Target, a bacterial YdhG-like domain-containing protein: MSGKTTKKTAARKTTANEKTATVAKKPAARRVAKKAAKPSKAAARSSDPMSASERIDQKIASLGDWRGERLAEIRKLIHEVDPEVVEDWKWMGTPVWSHDGMYVLANPFKGKVKMTFFHGAQLPDPKKLFNADLKGGKWRAIDLREGDKLDTTALKALLRAAVDYNTTHSVPKSKGSRA

Starting minibinder: NPDYELSDEAEKAFENFFGSLSEDELVEYGDLTDDEILAKLDTVTDPEIKRNLGNFFAAMRPEEYAAFLAQ

Computed backbone of the complex, before any changes:
């Protein structure tokens, strides 16, 4: 009468466990190394789109070099300055940070990470962090190359100025969408 | 498709695309999925925006753009 003992254990022994995992694993493991690598991809395959934050997580992880580390650092500084920030994923794969509108994006390019401030020309930049896109009437950018020092205090001040700019200058669109 | 490494060409295409759009248009396009952005190539009428959008898509998703053109 050992049949009883298999009852709850069955879950474990019912093989199905292993076979089921095996079956699901075979196709997925073939594809994604699913288990260990934290293949949140499985969730995406369940037809729910990834959140913007999850996509940014994936992008940072997929870079596998100093650019991923720099993006993670930038992201952390943004959240420290602006706990209310909204993370977005726009224009076919660009991380964007918004507060009363978009204020900064960051892209990993060949050999650099570029932060672009949508209203950068209007922001005080006493430490001269902006070093790219200096000729336009609107945008300014910070190109960060491997090994560059990042003045985090100055960058936080610049990020705060960007948020404040949006809070005081983005009135028309808020009116349309909020009301 | 594997993660796309953004080249100097992609950076320039990104800048041109953004520079051709108003803030309202940037918001509009930013709310679109990749497929919806691709579909804009068939419907946008402003020649400069259409050209810059095509260049941007080609730089960001070259294989998908080639397939779109082959239709």
């Amino acid at each position: 009468m050992s049949g009883k003992t298999t009852k709850k254990t069955a879950a474990r022994k019912t093989t199905a466990n292993e076979k089921t995992a095996t079956v699901a694993k075979k196709p997925a493991a073939r594809r994604v190394a699913k288990k260990a690598a934290k293949p949140s991809k499985a969730a995406a395959r369940s037809s729910d789109p990834m959140s913007a934050s999850e996509r940014i997580d994936q992008k940072i992880a997929s870079l596998g070099d100093w650019r991923g580390e720099r993006l993670a650092e930038i992201r952390k500084l943004i959240h420290e300055v602006d706990p209310e920030v909204v993370e977005d994923w726009k224009w076919m794969g660009t991380p964007v940070w918004s507060h009363d509108g978009m204020y900064v994006l960051a892209n990993p390019f060949k050999g650099k990470v570029k932060m672009t401030f949508f209203h950068g020309a209007q922001l005080p930049d006493p430490k001269k962090l902006f070093n790219a896109d200096l000729k336009g009437g609107k945008w300014r950018a910070i190109d960060l190359r491997e090994g560059d020092k990042l003045d985090t205090t100055a960058l936080k001040a610049l990020l705060r100025a960007a948020v404040d700019y949006n809070t005081t200058h983005s009135v028309p669109k808020s009116k349309g969408s909020r009301a | 498709n594997p993660d796309y490494e953004l080249s100097d060409e992609a950076e320039k295409a990104f800048e041109n695309f953004f520079g051709s759009l108003s803030e309202d248009e940037l918001v509009e396009y930013g709310d679109l999925t990749d497929d919806e952005i691709l579909a804009k190539l068939d419907t946008v009428t402003d020649p400069e925006i259409k050209r810059n959008l095509g260049n941007f898509f080609a730089a960001m998703r070259p294989e998908e753009y080639a397939a779109f053109l082959a239709q």

All structures and effects reported here came from modelling the complex and assessing its interface by computer, and none was measured.

## Variant 1: position 11

Swapping E to K at position 11 probably left the binder holding the target far less tightly, according to the prediction. In the binder's first helix, E11 had rested against target F109 and formed salt bridges with target K112 and K114. A lysine there would face two positive charges, so repulsion is the likely cause, although the variant could not be placed reliably on the target. The starting sequence remained the working design.

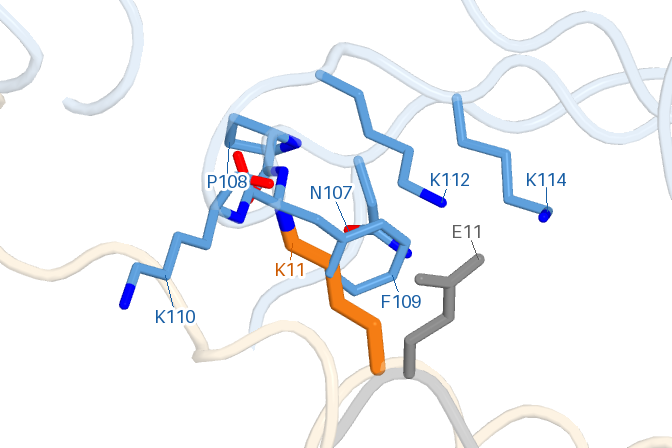
E to K at position 11, overlaid on the earlier pose, with the old side chain gray, the new one orange and target residues, including F109, K112 and K114, blue. Throughout, dashed lines are the polar contacts of just the one model drawn; a bond that most other predictions lack is treated as absent in the text.

## Variant 2: positions 5 and 29

The variant with E to T at position 5 and Y to L at position 29 was predicted to bind about as tightly as the working design. Binder loop residue E5 had only grazed target R67, whereas T5, in a shifted pose, hydrogen-bonded to it and lay against target F109 and K110. Binder position 29 skimmed target W91 with either side chain. The added contacts brought no evident gain, and neither swap was kept.

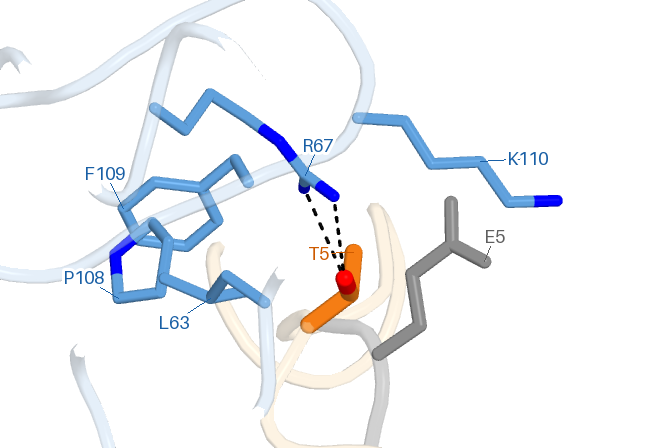
E to T at position 5, with target R67, F109 and K110.

## Variant 3: positions 26 and 34

Between the working design and the variant with L to R at position 26 and D to T at position 34, the better predicted binder was by far the working design. Binder L26 had packed against target W91 and hydrogen-bonded to it through the backbone, while binder D34 had leaned on target M92. Both replacements made only glancing contact, and binder G30 lost its hydrogen bond to target K90. Either swap could have loosened the hold on this hydrophobic loop, and both were dropped.

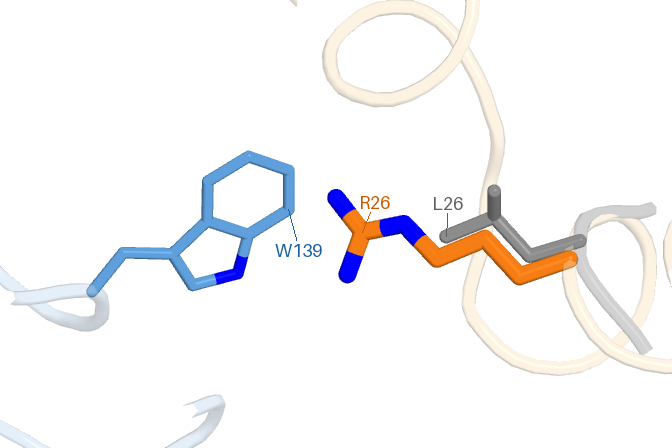
L to R at position 26 near target W139, with the old binder overlaid on the new pose.

## Variant 4: position 37

With I swapped to L at position 37, the target was engaged better in the model than by the working design. In the binder's third helix, I37 had packed against target M92, while L37 only brushed target W91 and M92. The pose shifted, bringing binder F18 against target F118. Leucine branches farther from the backbone and may have let the binder settle differently, but its own contacts did not explain the gain. This variant became the working design.

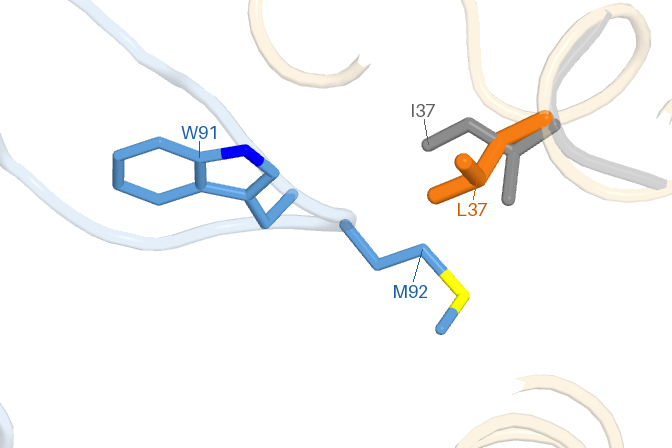
I to L at position 37 beside target W91 and M92, with the old binder overlaid on the new pose.

## Variant 5: positions 23 and 56

Swapping E to H at position 23 and F to E at position 56 looked, in the prediction, like a large step backward. Binder position 23 stayed at the fringe of target H119 and K138. In the binder's fourth helix, however, F56 had covered target W91 and M92, and E56 found no lasting contact. Trading an aromatic ring for a charge beside these nonpolar residues was the likelier cause, though it was not tested alone. The pair was discarded.

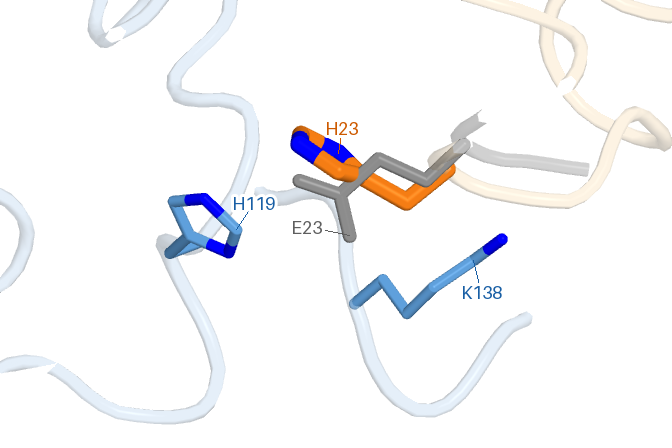
E to H at position 23, with target H119 and K138.

## Variant 6: position 57

For predicted binding, F to I at position 57 was inconsequential. Both side chains packed against target M92, suggesting that this contact needs a hydrophobic group but no ring. Elsewhere, gains such as a backbone hydrogen bond from binder L21 to target K138 came with the loss of the salt bridge from binder D31 to target K90. The working design kept F57.

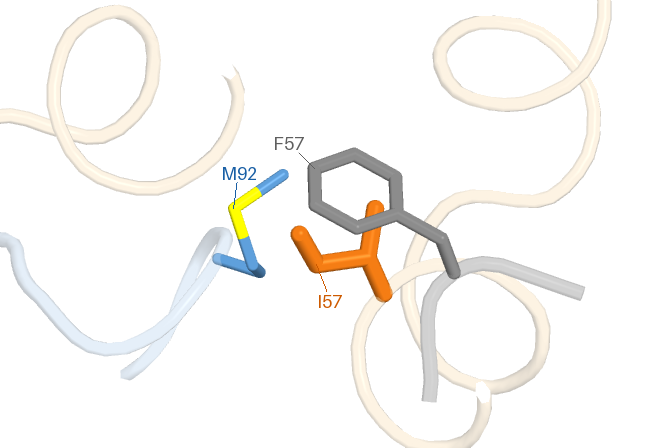
F to I at position 57, with target M92.

## Variant 7: positions 1 and 3

Swapping N to L at position 1 and D to I at position 3 probably left binding about as tight as before, by the computed result. Neither position in the binder's N-terminal loop held a stable contact before or after, so the hydrophobic side chains apparently found nothing to settle against. Neither swap was carried forward.

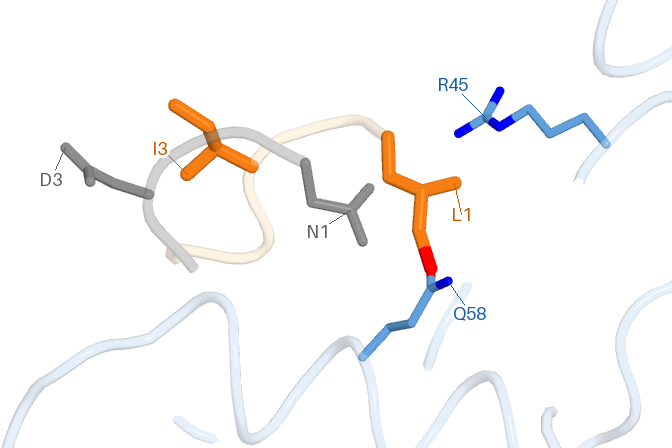
N to L at position 1 and D to I at position 3, with target R45 and Q58 and the old binder overlaid on the new pose.

## Variant 8: position 11

The variant with E to I at position 11 was predicted to bind far less tightly than the working design. Binder I11 still lay against target F109, but the salt bridges to target K112 and K114 were gone, as was the backbone hydrogen bond between binder L6 and target K110. Since both lysine and isoleucine fared badly, the negative charge seemed to supply something packing could not. Binder E11 stayed.

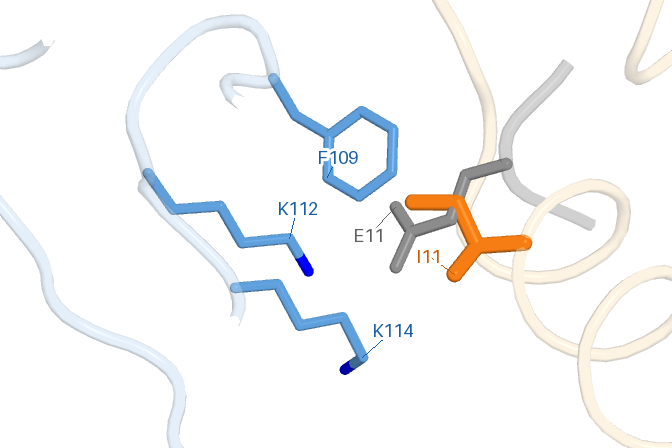
E to I at position 11, with target F109, K112 and K114.

## Variant 9: position 27

Of the working design and the variant with V to S at position 27, the prediction strongly preferred the working design. In the binder's second helix, V27 had lightly touched target M102, and S27 instead grazed target K175. As the pose moved, binder D31 lost its salt bridge to target K90, and binder F18 left target L105 and F118. Valine may have helped seat the helix, but its faint contact did not account for so large an effect. The swap was dropped.

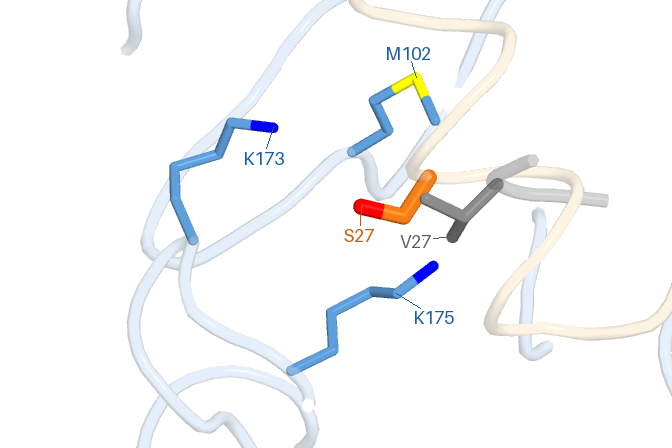
V to S at position 27, with target M102, K173 and K175.

## Variant 10: positions 5 and 34

With E to G at position 5 and D to S at position 34, modelled engagement of the target was far worse than for the working design. The packing of binder E5 against target R67, and of binder D34 against target M92, dwindled to light touches. Binder R61 also lost its hydrogen bond to the backbone of target M92. A floppier loop or poorer coverage of the methionine could have been responsible, and neither swap was kept.

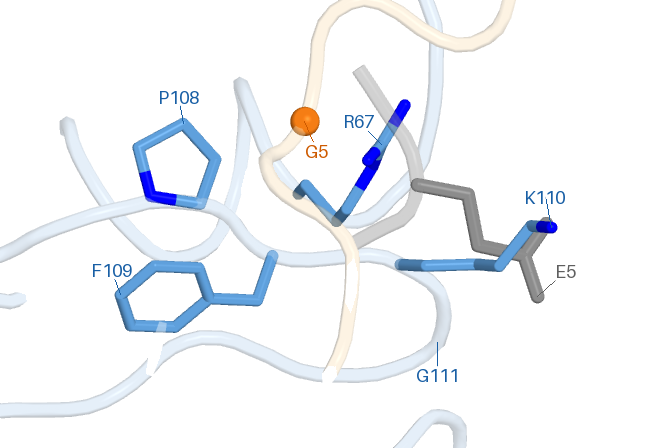
E to G at position 5, with target R67, P108, F109 and K110.

## Variant 11: positions 8 and 34

The variant with D to L at position 8 and D to P at position 34 looked like a major setback for predicted binding. Binder D8 had been marginally near target K110 and binder D34 had rested on target M92, but neither replacement held a contact. Binder F56 also came away from target W91, and binder F57 from target M92. Proline may have disturbed the third helix, though its effect was not isolated. The working design was unchanged.

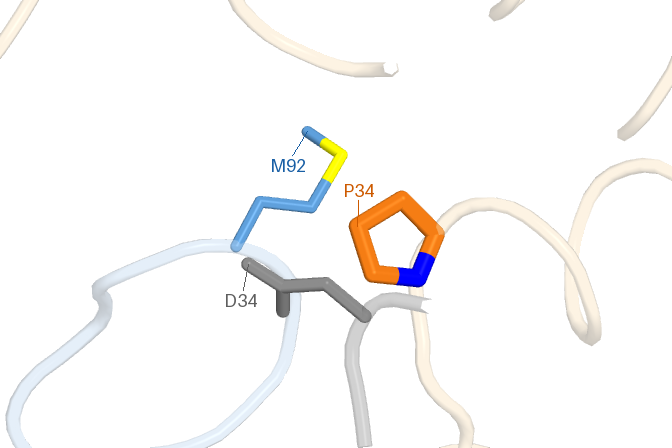
D to P at position 34, with target M92.

## Variant 12: positions 8 and 26

For computed binding, pairing D to S at position 8 with L to F at position 26 was very harmful. Binder S8 lost the faint contact with target K110. Binder F26 kept leucine's partners, target W91 and W139, and also reached target M102 and F118, but the backbone hydrogen bond to W91 disappeared. The larger ring may have pushed the binder into a poorer pose despite touching more residues, although position 8 could share the blame. Both swaps were set aside.

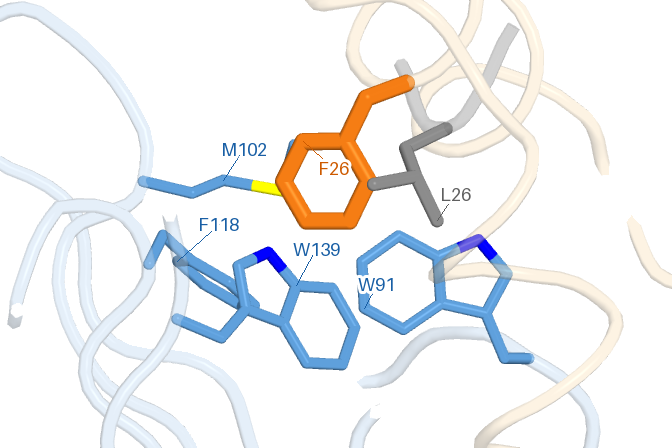
L to F at position 26, with target W91, M102, F118 and W139.

## Variant 13: positions 3 and 18

Swapping D to E at position 3 and F to L at position 18 probably tightened binding, judging by the prediction. Binder position 3 had no settled contact either way. In the binder's first helix, L18 stayed against target W91 and W139 while giving up target L105 and F118, and binder F14 gained packing on target T94. The smaller side chain may have fitted the tryptophans better, though neither swap was tried alone. Both entered the working design.

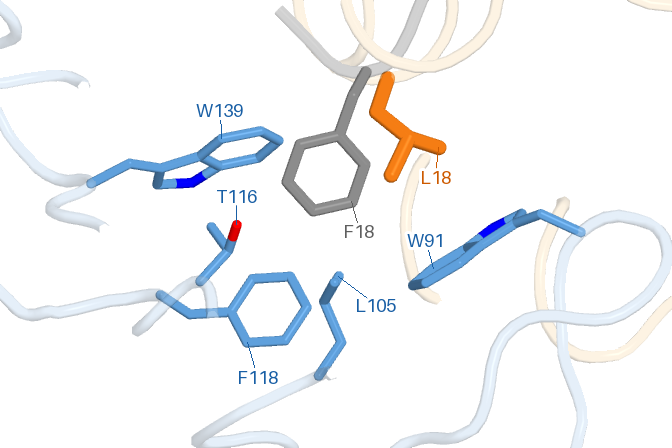
F to L at position 18, with target W91, L105, F118 and W139.

## Variant 14: positions 10 and 60

The variant with A to V at position 10 and M to K at position 60 was predicted to bind more tightly than the working design. Binder V10 just reached target F109, where alanine had made no stable contact. Binder K60 preserved methionine's packing on target M92 and added a hydrogen bond to its backbone, despite the nearby positive charge of target K59. Lysine's long nonpolar stem and polar tip plausibly suited both roles. In the shifted pose, binder N1 also hydrogen-bonded to target K59 and S62. The credit could not be divided, and both swaps were carried forward.

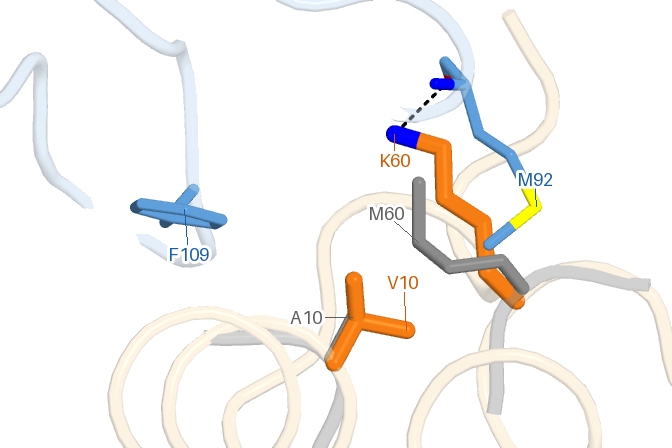
M to K at position 60 and A to V at position 10, with target M92 and F109 and the old binder overlaid on the new pose.

## Variant 15: position 37

Between the working design and the variant with L to D at position 37, the working design was expected to be much the better binder. By now binder L37 packed against target W91, whereas D37 held no contact, and binder N1 lost some of its hydrogen bonding as the pose moved. A short, charged side chain seemed ill suited to a site that accepted isoleucine and leucine. Binder L37 was retained.

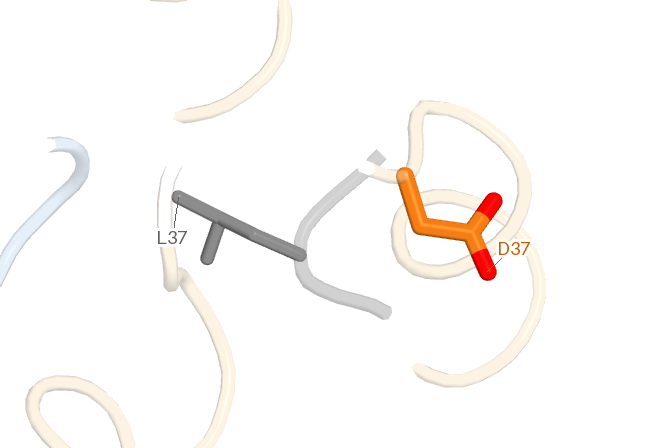
L to D at position 37, with the old binder overlaid on the new pose and no target residue near enough to draw.

## Variant 16: positions 23 and 55

With E to D at position 23 and N to D at position 55, the target was engaged about as well in the model as by the working design. Binder D23 preserved the salt bridge to target K138 and added packing on target P172, while binder position 55 still had no stable partner. New contacts around target P172 and S174 may have been offset by binder L37 leaving target W91. Neither swap was adopted.

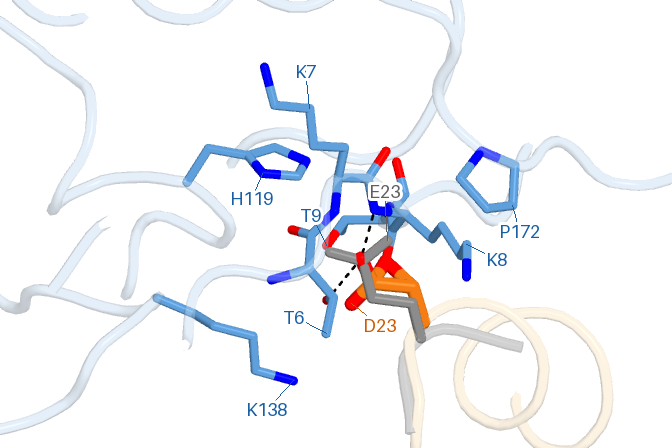
E to D at position 23, with target H119, K138 and P172.

## Variant 17: positions 6 and 61

Swapping L to Q at position 6 and R to Y at position 61 looked like a step backward in the prediction. Binder Q6 kept the backbone pairing with target K110 but exchanged packing on target P108 for a hydrogen bond. Binder Y61 lay against target M92 without arginine's bond to its backbone, and binder N1 lost its bonds to target K59 and S62. These losses may have outweighed the gains, and the pair was not kept.

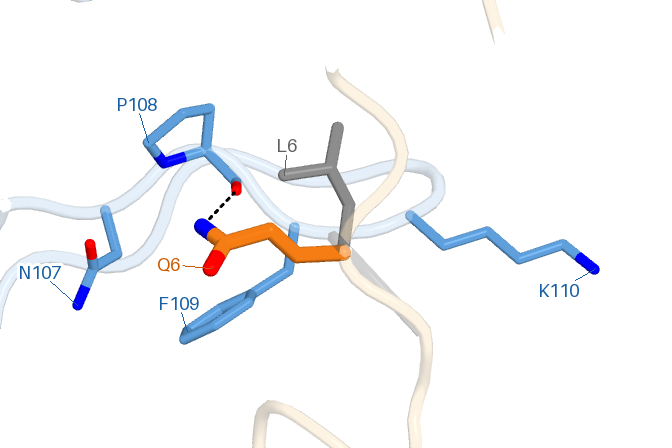
L to Q at position 6 beside target P108, F109 and K110, with the old binder overlaid on the new pose.

## Final design and target preferences

Variant 14 was the best overall, with predicted binding far better than the start. It carried D to E at position 3, A to V at 10, F to L at 18, I to L at 37 and M to K at 60.

Final sequence: NPEYELSDEVEKAFENFLGSLSEDELVEYGDLTDDELLAKLDTVTDPEIKRNLGNFFAAKRPEEYAAFLAQ

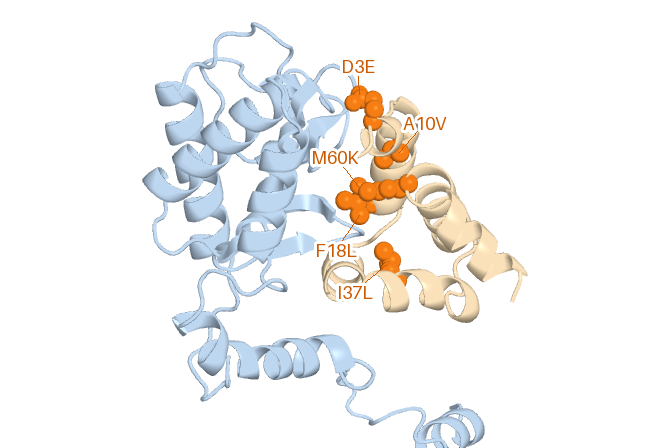
The final complex, with the target pale blue, the binder pale orange and side chains that differ from the start as orange spheres.

The predictions favored hydrophobic cover for target W91, M92 and W139, supplied by binder F14, L18, L26, L37 and F56, with F or I at position 57. Fit appeared to matter more than bulk. Binder D34 also lay against target M92, whose backbone took hydrogen bonds from binder K60 and R61.

Around this patch, the predictions favored acidic side chains facing target lysines, above all binder E11 against target K112 and K114. Binder D31 met target K90, and either E or D at binder position 23 reached target K138. Binder L6 added packing and backbone pairing along target P108 to K110.

The clearest things to avoid were removing the negative charge at binder position 11, putting serine at 27 and putting aspartate at 37. Paired swaps also argued, less directly, against R or F at 26, a charge at 56, replacing D34, and changing L6 and R61 together.